Mutating a nanobody against tellurite methyltransferase

The target is tellurite methyltransferase from Lentibacillus, possibly a single domain of it: MDIERLAYNIKYYREQNGWTQLQLADLMLVSRSVIAKWENGAVKPDIDALTRMSQLFHISLDRLVSNHRLRDDLMKDAEREYQAGLKPLDAETVALADYLMMHPDVKEQIYHVKDMPFKKQQSLFRLMNAMMQEFDLYHS

The starting nanobody, numbered sequentially along its chain: QVQLVESGGGLVQVGGSLRLSCVVSGSVKNLPLMGWYRQAPGKRREMVADITIFGNTNYAGSVKGRFTISRDNAKKTSYLQMNNVKPEDTGVYYCRLLSRGDYWGQGTQVTVSS

The predicted pose of the binder on its target:
């Protein structure tokens, strides 16, 4: 269990529900200080607390405690690569990765494209680019 | 000692309505999350709806738009208003309280007849 990733997820799902730390504390029957310590990684919630949070957030315990989705890892990798000058990654690239995580059908299609022969990929991208230029006229 | 007592179950015709109630009694100060679950014969118990003490609600997809959960904090009571019921809604409905402990009622039968 990665306590830093767990702390991020607790804060994320609390904010997704529109709750303050005090409100989550009331739902968890703990002090606000305990919530703050969970969210900054100073204290690890026990299994009963994790189970209770999964029920309050309506997510699986596995999603809450184990695999932080790619988002945190992509953000760390993007910052590392950007600072090293190896690859220019920006907020839009990270946001696109986050979008693909939420849209598995789109991700699957893009993954198929990456396995195409290089010339087919270039042809597809040229067609896409032309279509996007036409869309600059914006149809309502 | 904490006890949950369901009422309001019974026979209802397809398309009809039924209101379930769950009263919590005993030494419990706060009721952070109250919910309703159901179990059809041969199936696992599934969440139907729940509601926090702040009024936030969540529903199973199969009941959205047809069922409404509500609560009366002063009476320590949750309600499940079941509208436009379907045969699939038949089962035993259990009230749940998630407080310091995880408490369940005995269940009340709901039977949807055509």
């Amino acid at each position: 269990m990665d306590i830093e990733r767990l702390a991020y997820n607790i804060k994320y799902y609390r904010e997704q529900n529109g709750w303050t730390q005090l409100q989550l504390a009331d739902l968890m029957l703990v002090s606000r200080s305990v919530i703050a310590k969970w969210e900054n990684g100073a204290v690890k919630p026990d299994i009963d607390a994790l189970t209770r949070m999964s029920q309050l957030f309506h997510i699986s315990l596995d999603r809450l405690v184990s695999n932080h989705r790619l988002r945190d890892d992509l953000m760390k990798d993007a910052e590392r690569e950007y600072q090293a000058g190896l690859k220019p990654l920006d907020a839009e690239t990270v946001a696109l990765a986050d979008y693909l995580m939420m849209h598995p059908d789109v991700k699957e299609q893009i993954y198929h494209v990456k396995d195409m022969p290089f010339k087919k990929q270039q042809s597809l991208f040229r067609l896409m680019n032309a279509m996007m230029q036409e869309f600059d006229l914006y149809h309502s | 000692q904490v006890q949950l007592v369901e009422s309001g179950g019974g026979l209802v015709q397809v398309g009809g309505s039924l209101r379930l109630s769950c009263v919590v009694s005993g030494s419990v100060k706060n009721l952070p999350l109250m919910g309703w679950y159901r179990q059809a014969p041969g199936k696992r118990r599934e969440m139907v709806a729940d509601i926090t003490i702040f009024g936030n609600t969540n529903y199973a997809g199969s009941v959205k738009g047809r069922f409404t959960i509500s609560r009366d904090n002063a009476k320590k009571t949750s309600y499940l208003q079941m509208n436009n019921v379907k045969p699939e809604d038949t089962g035993v409905y259990y009230c749940r309280l998630l407080s310091r402990g995880d408490y369940w009622g005995q269940g009340t039968q709901v039977t949807v007849s055509s």

All structures here are modeled, so every effect on binding is a prediction, not a measurement.

What happens when the starting nanobody, our first reference, receives F54E and N56D in CDR2? Result: the pair is predicted to be strongly deleterious. Binder F54 lies against target Q23, D26 and L27, while binder N56 touches and hydrogen-bonds to target W19. The mutant has no reliable pose. Glutamate may be repelled by target D26, but this design cannot separate the mutations.

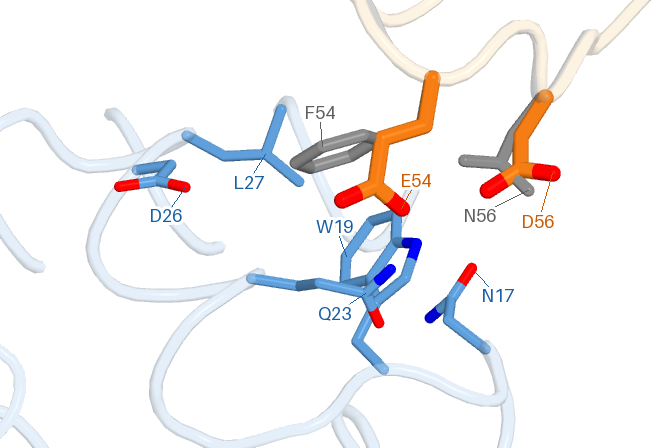
F54E and N56D overlaid on the earlier pose near target W19, Q23, D26 and L27, with old side chains gray, new ones orange and target residues blue. These views use one predicted model apiece and draw its polar contacts as dashes; some don't hold up in repeat predictions, and the text doesn't count them.

What does N56D do alone? Result: it ranks far lower than the reference. Again the model cannot place the nanobody with confidence. Aspartate resembles asparagine in shape but is charged and cannot donate a hydrogen bond, so the site beside target W19 probably prefers a neutral amide.

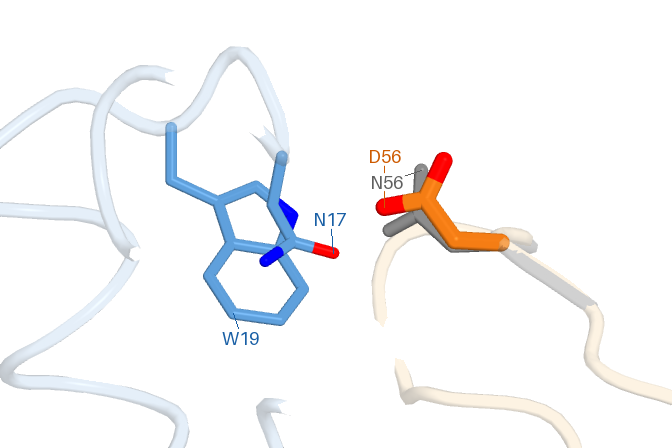
N56D overlaid on the earlier pose near target N17 and W19.

How does L33E in CDR1 fare? Result: it is predicted to be highly deleterious. A leucine-to-leucine contact with target L56 gives way to an uncertain pose. Burying a carboxylate against this nonpolar helix residue is probably costly.

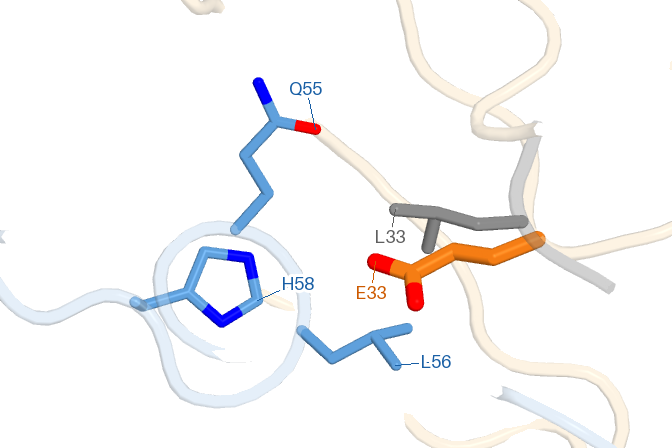
L33E overlaid on the earlier pose near target Q55, L56 and H58.

What about N30R in CDR1 with R96Y in CDR3? Result: the combination is predicted to be beneficial. Binder N30 only grazes target L29, whereas arginine rests against it and forms a salt bridge with target D26. Binder Y96 keeps the arginine's hydrogen bond to target Q55, and binder T52 gains contact with target W19. Either mutation could be responsible, and both enter the reference.

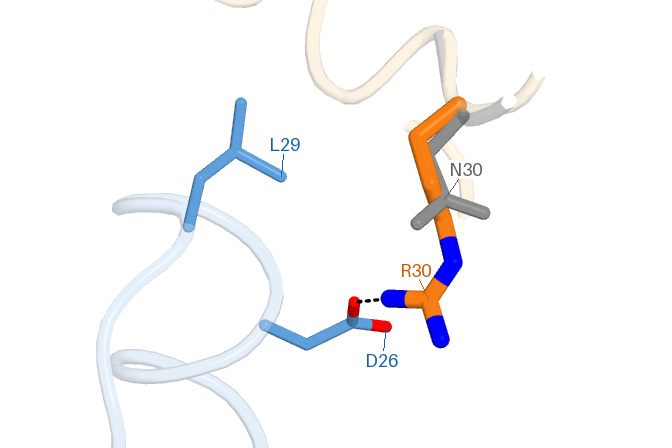
N30R beside target D26 and L29.

Does L98M in CDR3 make a difference? Result: the design ranks higher and becomes the reference. Leucine and methionine both lie along target R52, Q55 and L56, so the contacts do not explain the gain. A flexible, unbranched side chain may simply fit this helix more closely.

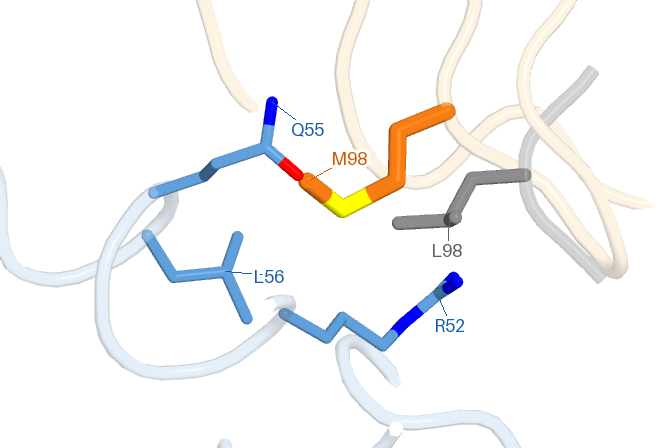
L98M beside target R52, Q55 and L56.

How does position 33 respond to L33Y? Result: the mutation is predicted to be strongly deleterious. Tyrosine still touches target L56, so no lost contact accounts for this. Together with L33E, it suggests a snug, nonpolar site that accepts neither charge nor a bulky ring.

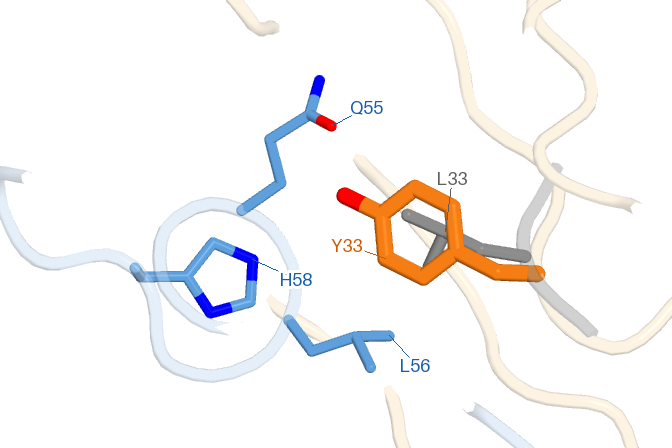
L33Y beside target Q55, L56 and H58.

What follows from V28I in CDR1? Result: it is predicted to be neutral. Neither side chain touches the target consistently, which probably leaves the extra methyl group little to do. Binder M98 loses contact with target Q55 at no evident cost. The reference keeps valine.

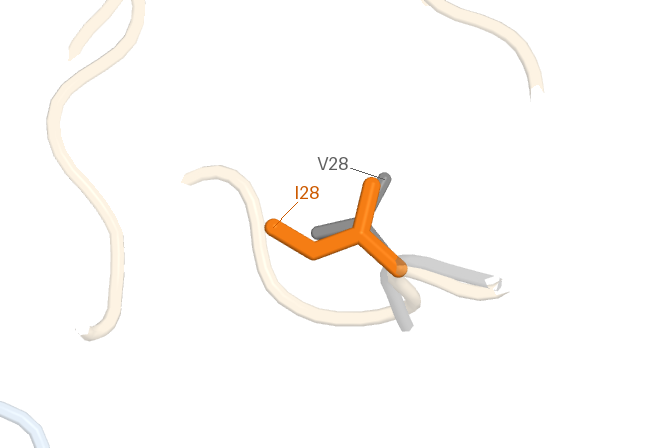
V28I with the old binder overlaid on the new pose and no target residue near enough to draw.

Where does N58Y in CDR2 leave the design? Result: it ranks higher, and tyrosine joins the reference. Both the old and new side chains meet H58, in a target loop. The partner is unchanged, but an aromatic ring plausibly offers the histidine a broader surface than a small amide does.

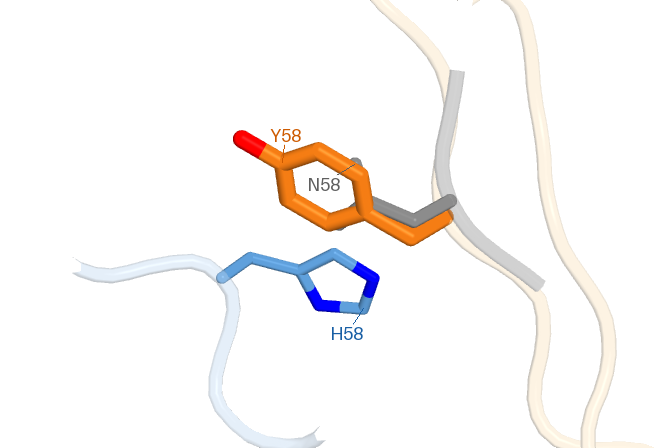
Binder N58Y beside target H58.

What is the effect of D102E in CDR3? Result: the prediction is neutral, so aspartate stays. Binder D102 hardly reaches target Q55, while the longer glutamate hydrogen-bonds to it. That bond may merely replace bonds to water and so add little.

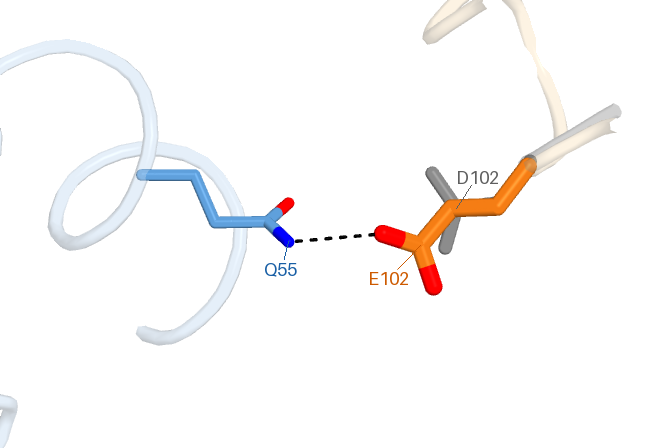
D102E beside target Q55.

Suppose D102E is combined with F54W? Result: this design ranks lower. Binder E102 again bonds to target Q55, and tryptophan covers target Q23, D26 and L27 as phenylalanine does. Since D102E alone is neutral, F54W is the likely cause. The contacts give no reason, though the larger ring may fit the helix less well.

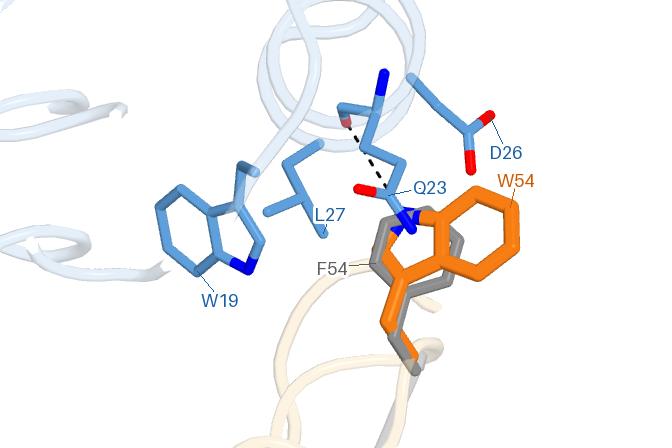
F54W beside target W19, Q23, D26 and L27.

What comes of Y96S? Result: it is predicted to be severely deleterious. The hydrogen bond to target Q55 disappears, serine finds no stable contact, and binder R30 slips off target L29. Arginine and tyrosine both reach Q55, whereas serine has a hydroxyl but apparently lacks the length.

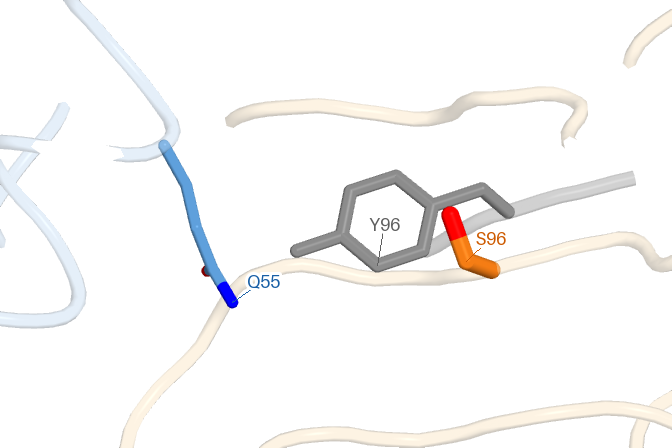
Y96S near target Q55.

And Y96S together with M98Q? Result: the design ranks far lower, with no dependable pose. The mutations remove the tyrosine that bonds to target Q55 and put a polar amide where methionine meets target R52, Q55 and L56. Y96S alone already carries a large predicted penalty, so the share of M98Q is unknown.

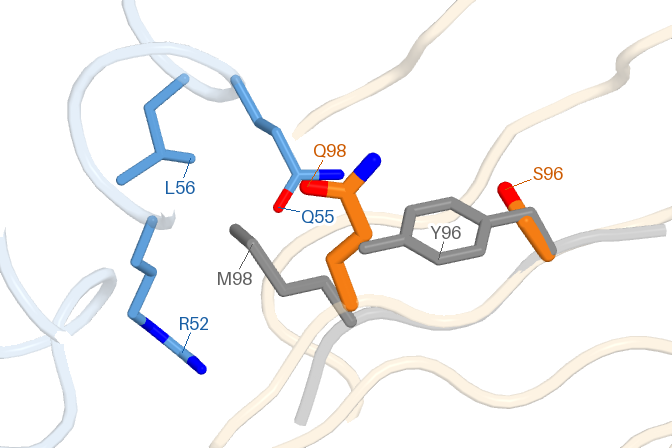
M98Q and Y96S overlaid on the earlier pose near target R52, Q55 and L56.

How do R30I and Y58L perform together? Result: they are predicted to be highly deleterious. No convincing pose emerges. Isoleucine cannot form a salt bridge with target D26, and leucine offers target H58 no aromatic face, but either change, or both, could be to blame.

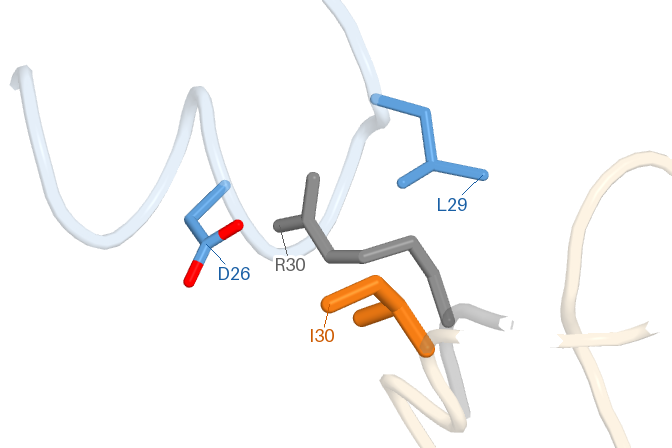
R30I overlaid on the earlier pose near target D26 and L29.

What if R30N restores the original asparagine? Result: the reversal is predicted to be neutral, and the reference keeps arginine. Contact with target L29 persists while the salt bridge to target D26 goes, so that bridge seems dispensable. This points to R96Y as the likelier source of the earlier paired gain.

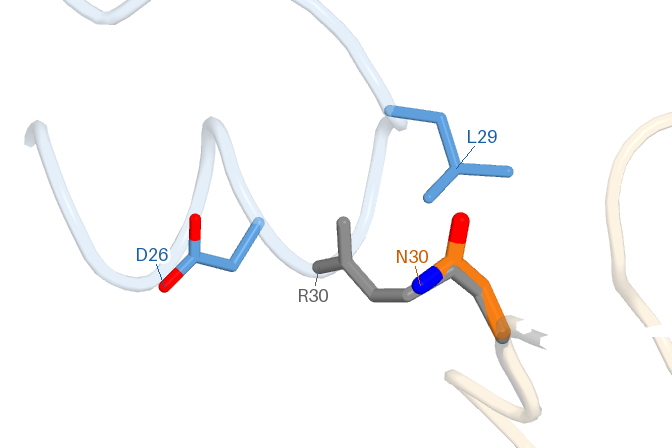
R30N beside target D26 and L29.

What do P32A in CDR1 and R100P in CDR3 bring? Result: the design ranks much lower. Alanine keeps proline's contact with target L27 but loses target L29. Binder P100 sits closer against target L29 and R52 than arginine does, yet binder S99 loses its backbone hydrogen bond to target R52, and binder T52 leaves target L27. Removing or adding a proline could reshape either loop, so neither mutation can be singled out.

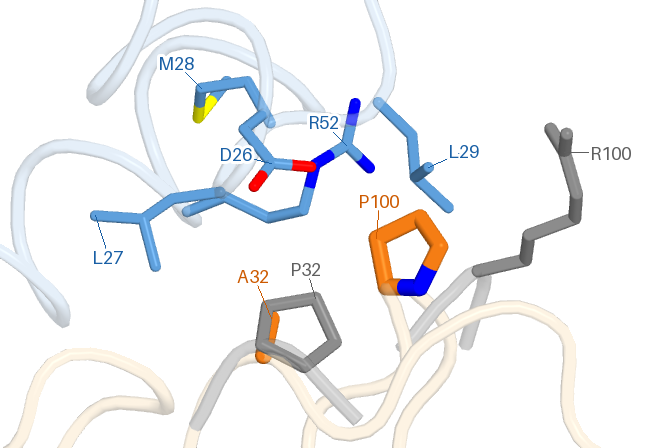
P32A and R100P near target D26, L27, M28, L29 and R52.

How is I53E in CDR2 received? Result: it is predicted to be neutral and is not kept. Isoleucine only brushes target L27. Glutamate makes fuller contact there but brings its negative charge near target D26, and the two effects may cancel.

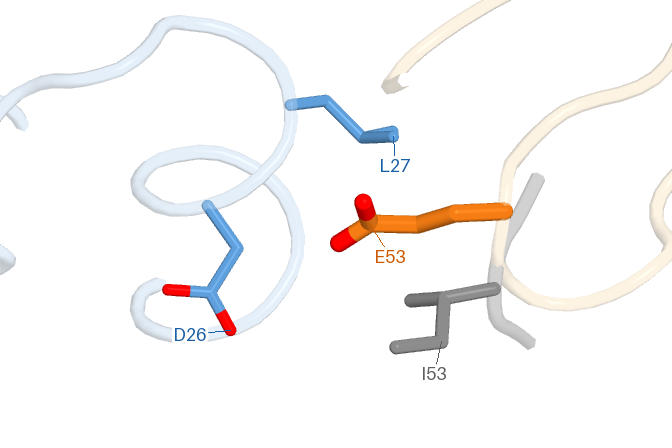
I53E beside target D26 and L27.

The best design carries N30R, N58Y, R96Y and L98M. It ranks far higher than the start and has a confidently predicted interface: QVQLVESGGGLVQVGGSLRLSCVVSGSVKRLPLMGWYRQAPGKRREMVADITIFGNTYYAGSVKGRFTISRDNAKKTSYLQMNNVKPEDTGVYYCYLMSRGDYWGQGTQVTVSS

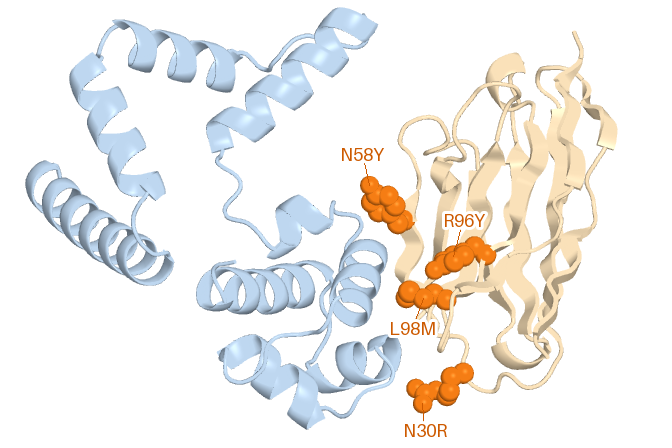
The final complex, with the target pale blue, the binder pale orange and side chains that differ from the start as orange spheres.

So what does this target want from a binder? The predictions favor nonpolar cover for its leucines: binder P32 and F54 over target L27, and binder L33 and M98 over target L56. They favor an aromatic ring at binder position 58 against target H58, a neutral amide at binder 56 beside target W19, and a tyrosine at binder 96 that reaches target Q55. Throughout the improvements, binder D50 hydrogen-bonds to target H58 and the backbone of binder S99 to target R52, although neither residue is mutated here. Binder positions 28, 30, 53 and 102 tolerate the single substitutions tried.

The predictions argue against acidic side chains at binder 33 or 56, a bulky ring at 33, a short side chain at 96, probably tryptophan at 54, and the paired proline changes at 32 and 100. Side-chain fit appears to matter more on this surface than an extra salt bridge or hydrogen bond.